# Ranking antibody Fv variants against a Microvirga membrane protein

The starting design is an antibody Fv that sits across helices and strands of a putative membrane protein from Microvirga.

Target: MTDRSLRLGRISLAACLALLAASAQALGQSHPMTLRMACAQARALVATQGAIVLSTSPFTYDRYVGAYGYCALGEIATPAWVPTADVAECPVGYRCLGRNVPSRN

Starting Fv: VH: EVQLVQSGAEVKKPGASVKVSCKASGYTFTDYEMHWVRQAPGQGLEWIGYIFPKIGKTTYRRKFQGRVTMTADTSTSTVYMELSSLRSEDTAVYYCARLLIFKGLDPDDYWGQGTLVTVSS VL: DVQVTQSPSSLSASVGDRVTITCRSSQSLRLSLGFYLLSWYLHKPGKAPQLLIYEGSNRASGVPDRFSGSGSGTDFTLTISSLQPEDFATYYCQQYYTPPWTFGQGTKVEIK

The two are predicted to dock like this:
Amino acid sequence: MTDRSLRLGRISLAACLALLAASAQALGQSHPMTLRMACAQARALVATQGAIVLSTSPFTYDRYVGAYGYCALGEIATPAWVPTADVAECPVGYRCLGRNVPSRN
Amino acid sequence: EVQLVQSGAEVKKPGASVKVSCKASGYTFTDYEMHWVRQAPGQGLEWIGYIFPKIGKTTYRRKFQGRVTMTADTSTSTVYMELSSLRSEDTAVYYCARLLIFKGLDPDDYWGQGTLVTVSS
Amino acid sequence: DVQVTQSPSSLSASVGDRVTITCRSSQSLRLSLGFYLLSWYLHKPGKAPQLLIYEGSNRASGVPDRFSGSGSGTDFTLTISSLQPEDFATYYCQQYYTPPWTFGQGTKVEIK
Repeated sequence: MTDRSLRLGRISLAACLALLAASAQALGQSHPMTLRMACAQARALVATQGAIVLSTSPFTYDRYVGAYGYCALGEIATPAWVPTADVAECPVGYRCLGRNVPSRN
Repeated sequence: EVQLVQSGAEVKKPGASVKVSCKASGYTFTDYEMHWVRQAPGQGLEWIGYIFPKIGKTTYRRKFQGRVTMTADTSTSTVYMELSSLRSEDTAVYYCARLLIFKGLDPDDYWGQGTLVTVSS
Repeated sequence: DVQVTQSPSSLSASVGDRVTITCRSSQSLRLSLGFYLLSWYLHKPGKAPQLLIYEGSNRASGVPDRFSGSGSGTDFTLTISSLQPEDFATYYCQQYYTPPWTFGQGTKVEIK
């Protein structure tokens, strides 16, 4: 019987790099940046995705939803806007806030 | 094209229940809330509540809480609204509507044809 | 709950008239400058309601440009610049800022 240890020891560096790259892509995926899009684009993006995380500055981001149903039980859908390239306060949908979290719109 | 087709008119006695159906087509049923709105004779429009079919999440206007139940059947793309303990003031035309309160670029407000529910002794 | 109140409850007008309907909210409906979570609907007996205006001033697809919405905060106006025969109907404002979503009591526009 051939030893199975030879087959386990031949994981290629390219396969490991591909797995690490895929994991890094999934974990480090950049969020669409609202400051680099028109208000119309940002509104369309939330509407078509249903729920999406948007970067609203180089250092801030939040999750925005297009319908109440995308909020968890115990959350309140609160109307929200984001800054965009052409509109400072672009309405894009809602944030899902807990009952004790004040709205910052 | 988006269509919402409701069940036919119903006549009920006080104290009974009614279950109105709303069959959706032309869009991804589970991605959108379905709202219910009614109009009693000589009255304005009144929002009842909504259901989000993907997870069955519902929110009801307080006056209907305990009497209304909304359900969704994702296999048939159909929403149901059941109203129990009927009273004469529940006589109305009942509408289902796909209301995207956030309209985005496409104001896609779609309404069913309405279902007359008559409650009389 | 957020209440919206329309004025007038009814009016009589002739074809070609300019018609103005007002809607007042019990709290601000402002999401952001220029964006208000208030809609206007047209409703005829035996037909489903028709969306005319959303976000306070945006005309829905296919709605004639004689319909316009304006206002801010708590005070909103629907204007029909030149009334047509098909415009005799009941008009509703509706807030969608927070549940429960509420409609005004309606304004019936009748032929004089």

All structures and binding outcomes here are computational estimates, and none has been measured. Binder residues carry HC or LC (heavy or light chain), and unprefixed residues are the target's. Numbering is sequential along each chain.

HC F102, in CDR-H3, lies against helical R43 and A47 and the P91–Y94 strand. HC E33, HC Y50, LC P99 and LC W101 surround Y68, while CDR-L1 covers P79–W81 and P91. Salt bridges join LC R30 to E89 and LC E55 to R43. Each variant is built on the best design so far, the baseline, and compared with it.

## LC L31K

LC L31 rests against P79, A80 and P91. Swap in lysine and the Fv ends up a weaker predicted binder. No reliable pose emerges, but a charge probably suits this nonpolar patch poorly.

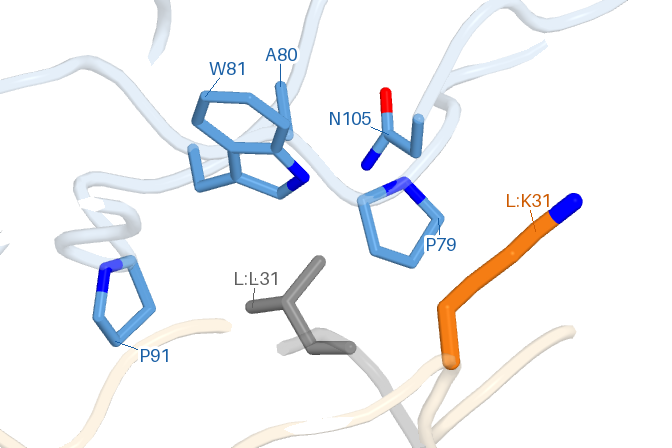
LC L31K overlaid on the baseline pose near P79, A80 and P91, with the old side chain gray, the new orange and target residues blue. Each close-up shows one of several predicted models, with close polar atoms joined by dashes; the discussion ignores those that don't recur across predictions.

## HC D31F

HC D31, in CDR-H1, only grazes Y70. What is modeled here is phenylalanine, and it appears to impair binding. Its placement is uncertain, and the marginal original contact doesn't explain the loss.

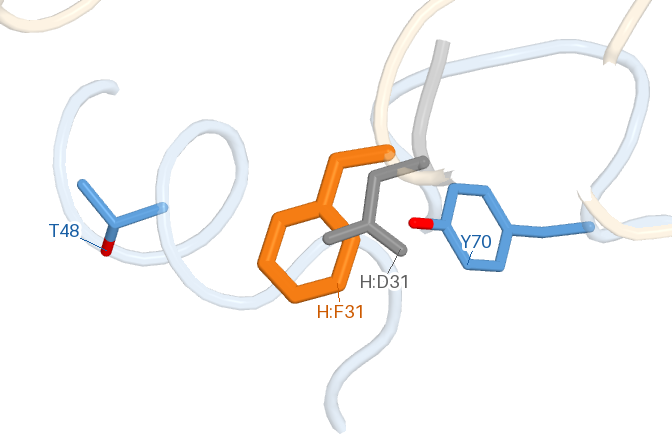
HC D31F with T48 and Y70.

## LC Y97E

LC Y97, in CDR-L3, brushes P79. With glutamate there, predicted binding suffers. There is no dependable pose, though a carboxylate may be costly to desolvate beside proline.

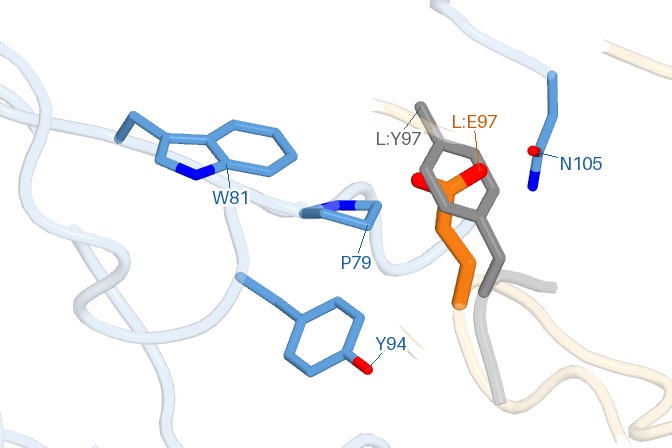
LC Y97E with P79, W81 and Y94.

## LC L37D

LC L37, in CDR-L1, leans on P79. The aspartate variant shows poorer predicted binding. The geometry is unresolved, but this is another charge near P79, suggesting a preference for nonpolar partners.

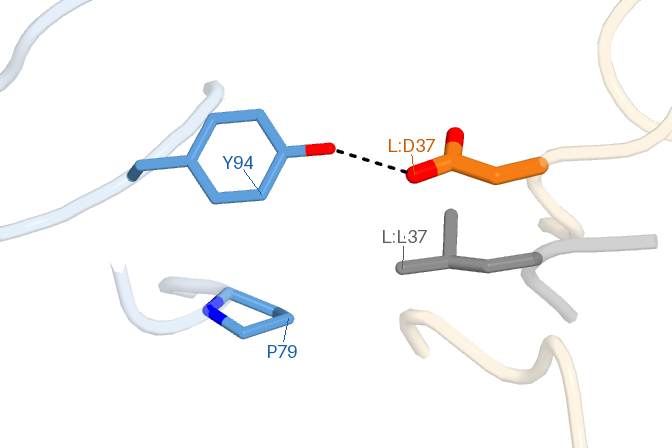
LC L37D with P79 and Y94.

## HC E33M + HC F52Y + LC F35W

HC E33 hydrogen-bonds to the Y68 and G69 backbone, HC F52 contacts G69 and Y70, and LC F35 meets P91. For this trio, the computed verdict is unfavorable. No trustworthy pose results. Methionine cannot replace glutamate's hydrogen bonds, although either enlarged aromatic could also hurt.

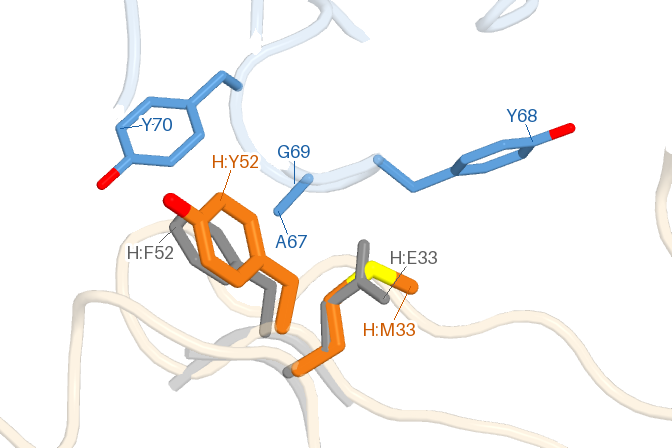
HC E33M + HC F52Y overlaid on the baseline pose beside A67–Y70.

## HC F102M + LC R30V + LC L31Q

HC F102 spans helix and strand, LC R30 pairs with E89, and LC L31 covers P79 and P91. Make these substitutions and predicted binding ends up weaker. The new contacts are uncertain; losing the ring, the salt bridge or the nonpolar cover could each contribute.

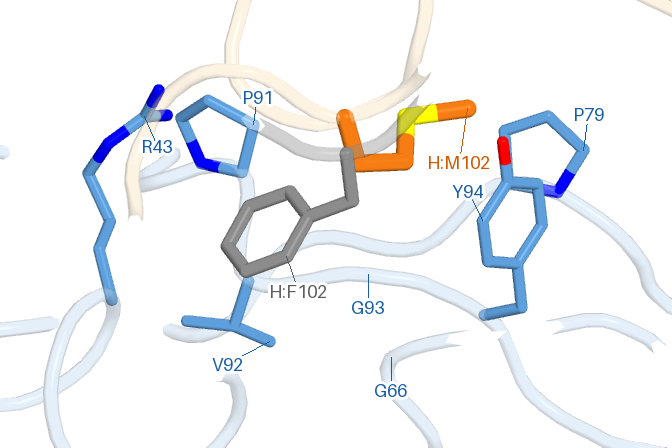
HC F102M overlaid on the baseline pose near R43 and P91–Y94.

## HC E33A + LC L31T

HC E33 holds the backbone at Y68 and G69, while LC L31 sits on the proline patch. Modeled together, alanine and threonine appear to impair binding. Neither can be placed reliably, but both are shorter and plausibly fall short of those partners.

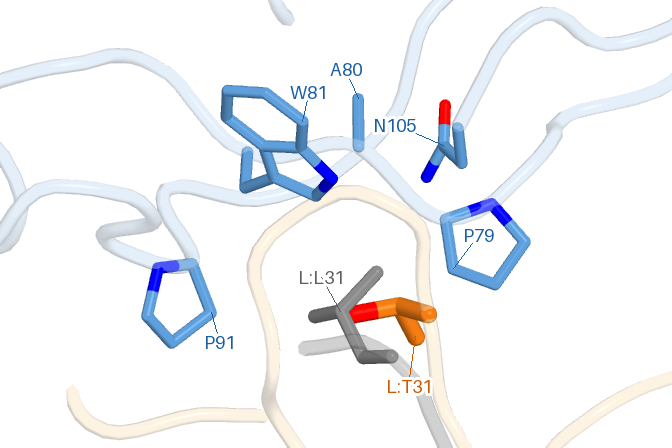
LC L31T overlaid on the baseline pose near P79, A80 and P91.

## HC I55V + LC Y97F

HC I55, in CDR-H2, skims G69, as LC Y97 does P79. As for this pair, predicted binding is essentially unaffected, and the baseline stays. HC V55 has no persistent contact and LC F97 still skims P79, so these conservative changes probably disturb little.

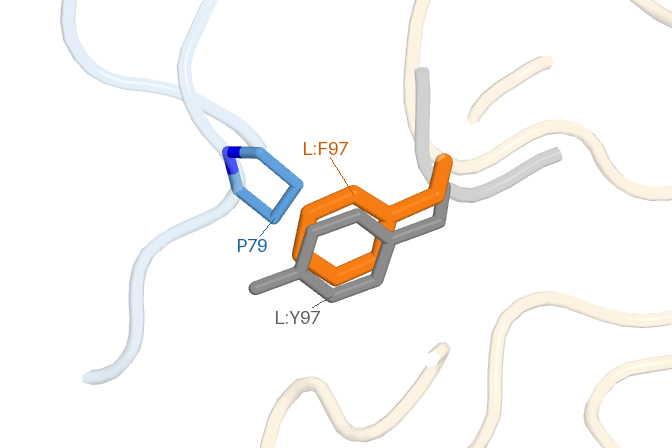
LC Y97F with P79.

## HC I55N + LC L31Y

HC I55 hardly reaches G69, and LC L31 contacts P79, A80 and P91. This variant shows far better predicted binding and becomes the baseline.

HC N55 hydrogen-bonds to the G69 backbone. LC Y31 keeps leucine's contacts, extends to G93 and hydrogen-bonds to its backbone. HC I101 and HC F102 also gain contact with G66. Both new side chains seem to satisfy available backbone groups, but their contributions cannot be separated here.

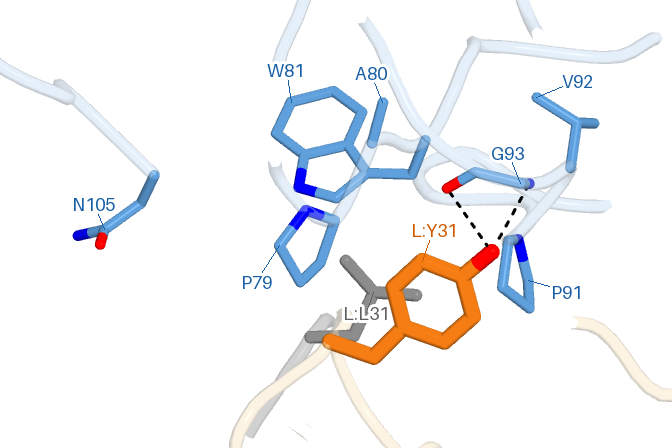
LC L31Y with P79, A80, P91 and G93.

## HC N55S + LC L33Y + LC W101I

HC N55 bonds to G69, the LC L33 backbone bonds to E89, and LC W101 both packs against and hydrogen-bonds to Y68. Looking at this set, the predicted verdict is favorable, and all three carry forward.

HC S55 loses its bond, LC Y33 keeps the backbone link, and LC I101 retains only packing. HC H35 now reaches Y68, and HC E33 and HC Y50 gain contacts with G69, though others go, including HC K57's bond to Y68. The smaller isoleucine may let the heavy chain settle around Y68, but no variant isolates it.

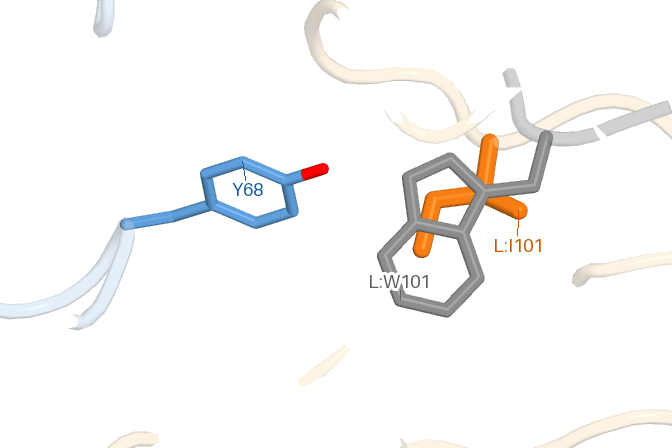
LC W101I with Y68.

## HC I101L + LC Y31F + LC Y96G

HC I101 touches Y68 and bonds through its backbone to Y94. LC Y31 bonds to G93, and the LC Y96 backbone to Y68 and Y94. Swap in all three and the Fv is predicted to bind much like the baseline, which stays.

The G93 and Y94 bonds disappear, but LC F31 keeps the ring's packing, HC K57 regains its Y68 bond and HC L105 meets T48. Either the lost bonds matter little or these gains offset them.

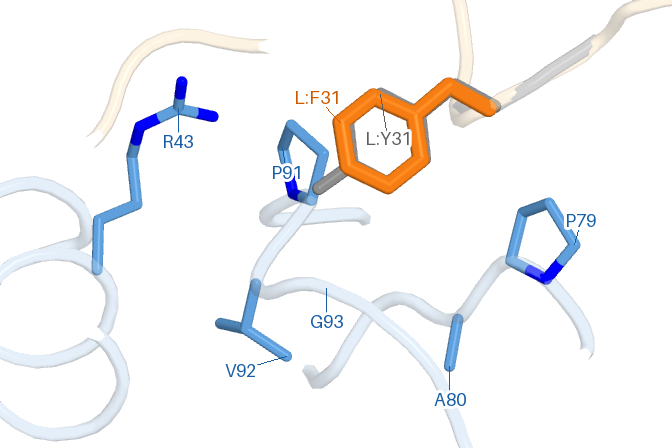
LC Y31F with P79, P91 and G93.

## HC F102R + LC Y96W + LC Y97P

HC F102 now nestles among R43, V46, A47, G66, V92 and G93. LC Y96 makes its backbone bonds, and LC Y97 contacts P79. The modeled combination appears to impair binding severely. No convincing pose remains. Arginine would bring positive charge into a largely nonpolar pocket beside R43, and proline might distort CDR-L3.

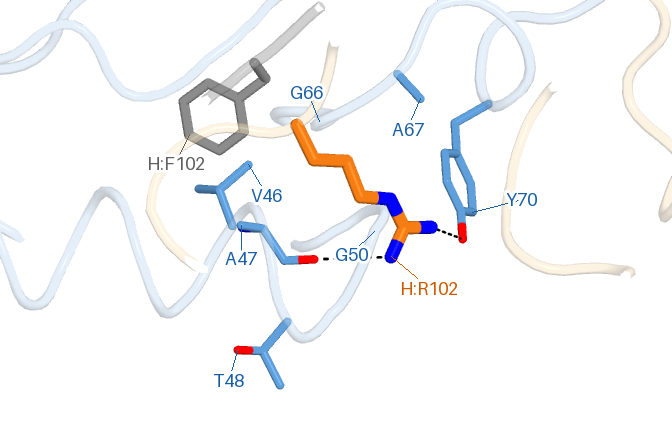
HC F102R with V46, A47 and G66.

## HC F102M + HC L105N

HC F102 fills that pocket, while HC L105 lightly touches A44, A47 and T48. With methionine and asparagine, predicted binding suffers. HC M102 reaches only G66 and A67, and HC N105 makes no lasting contact. A flexible chain probably fills the pocket less well than a ring.

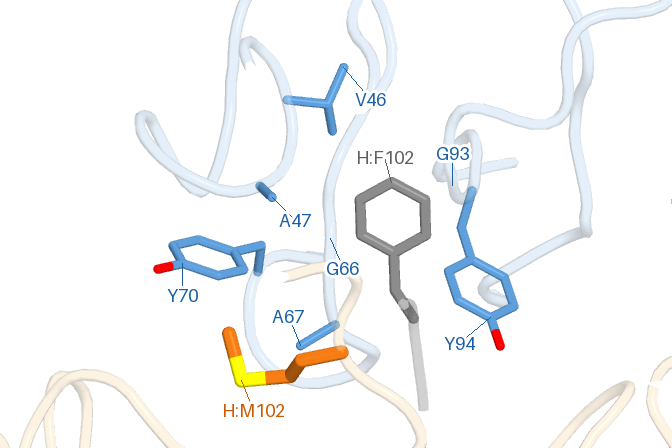
HC F102M with A47, G66, A67 and G93.

## HC F102L + HC G104K

Next to the pocket held by HC F102, HC G104 grazes A47. This variant shows poorer computed binding. HC L102 contacts just G93 and Y94, HC K104 presses against the like-charged R43, and HC I101 loses its Y94 bond. Reduced packing and repulsion likely outweigh LC Y31's added contacts with A80 and V92.

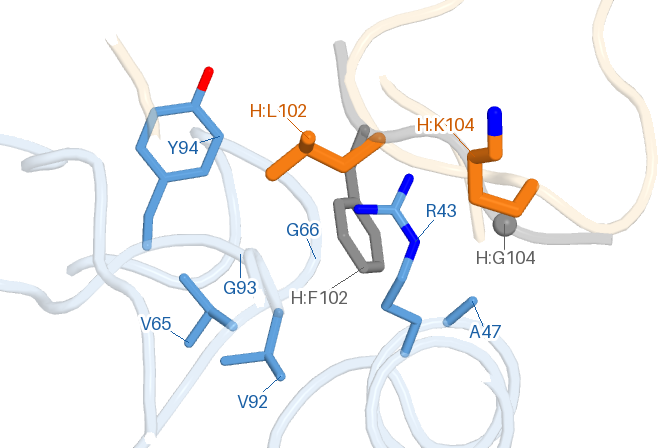
HC F102L + HC G104K with R43, A47, G93 and Y94.

## HC S55N

HC S55 makes only glancing contact with G69. Looking at asparagine, the predicted verdict is favorable, giving a new baseline. The G69 backbone hydrogen bond returns, and HC K54 gains contact with Y70. This substitution stands alone, so it earns the credit, probably because the amide reaches farther than serine's hydroxyl.

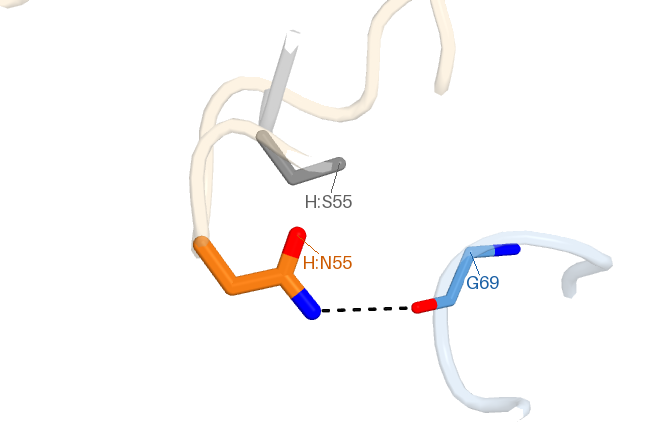
HC S55N with G69.

## HC K103L + LC Y31L + LC Y96T

HC K103 bonds through its backbone to R43, as LC Y96 does to Y68 and Y94, while LC Y31 reaches G93. Swap in this set and the Fv ends up a weaker predicted binder.

Those backbone links survive and LC F35 gains P91, but LC L31 loses G93 and HC F102 loses R43. The missing ring at LC 31 is a plausible cause, though not isolated.

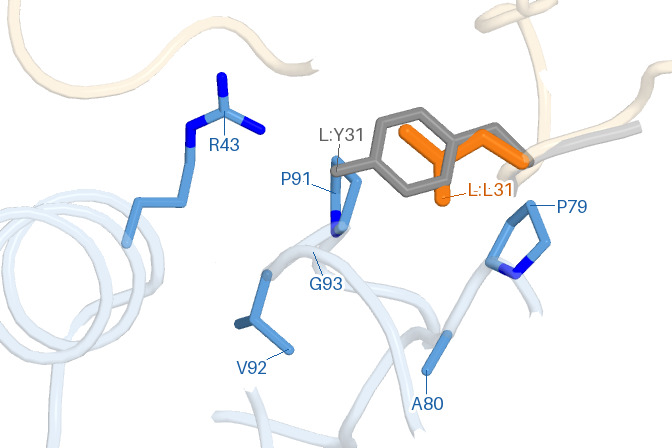
LC Y31L with P79, A80, P91 and G93.

## HC L105E + LC R30Q + LC Y31F

HC L105 skims A47 and T48, LC R30 pairs with E89, and LC Y31 bonds to G93. Modeled together, these substitutions appear to impair binding greatly.

HC E105 and LC Q30 make no stable contact, LC F31 packs without the hydrogen bond, and LC Y33 loses its E89 link. Since LC Y31F is tolerated in another combination, releasing E89 is the likelier cause, though the new glutamate may contribute.

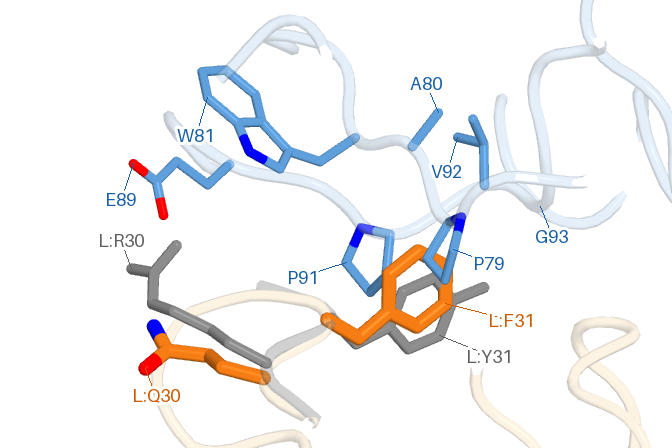
LC Y31F + LC R30Q with P79, E89, P91 and G93.

## HC E33I + HC K54L + HC K57W

HC E33 bonds to the Y68 and G69 backbone, HC K54 lies against Y70, and HC K57 bonds to the C71 backbone. With these replacements, predicted binding suffers badly. The pose is unresolved, but the hydrophobic side chains probably cannot reproduce that hydrogen-bond network.

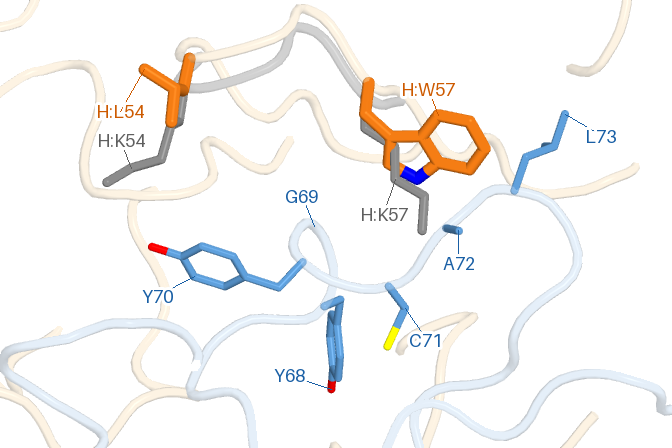
HC K57W + HC K54L overlaid on the baseline pose along Y68–L73.

## What this target wants from a binder

The best design is the start plus HC I55N + LC L31Y + LC L33Y + LC W101I. Its interface is confidently modeled, and its predicted binding is far better than the start's.

Final Fv: VH: EVQLVQSGAEVKKPGASVKVSCKASGYTFTDYEMHWVRQAPGQGLEWIGYIFPKNGKTTYRRKFQGRVTMTADTSTSTVYMELSSLRSEDTAVYYCARLLIFKGLDPDDYWGQGTLVTVSS VL: DVQVTQSPSSLSASVGDRVTITCRSSQSLRYSYGFYLLSWYLHKPGKAPQLLIYEGSNRASGVPDRFSGSGSGTDFTLTISSLQPEDFATYYCQQYYTPPITFGQGTKVEIK

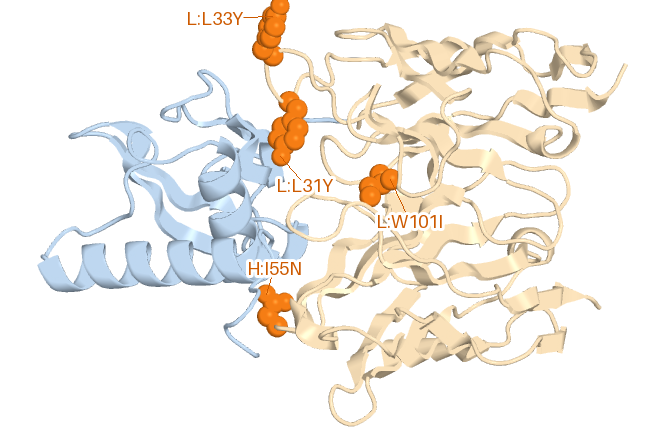
The final complex, with the target pale blue, the binder pale orange and side chains that differ from the start as orange spheres.

The predictions favor two aromatic anchors: phenylalanine at HC 102, between the R43–A47 helix and V92–G93, and a ring at LC 31 over P79, P91 and G93. Tyrosine serves there, although its hydroxyl may be dispensable.

They also favor polar partners for the Y68–C71 backbone. Asparagine at HC 55 has the cleanest support, while the case for HC E33 and HC K57 rests on combined substitutions. The same caution applies to keeping LC R30 opposite E89 and to using the smaller isoleucine at LC 101 against Y68.

The models argue against charges near P79 (LC 31, 37 and 97), positive charges near R43 (HC 102 and 104), nonaromatic replacements for HC F102, and phenylalanine at HC 31.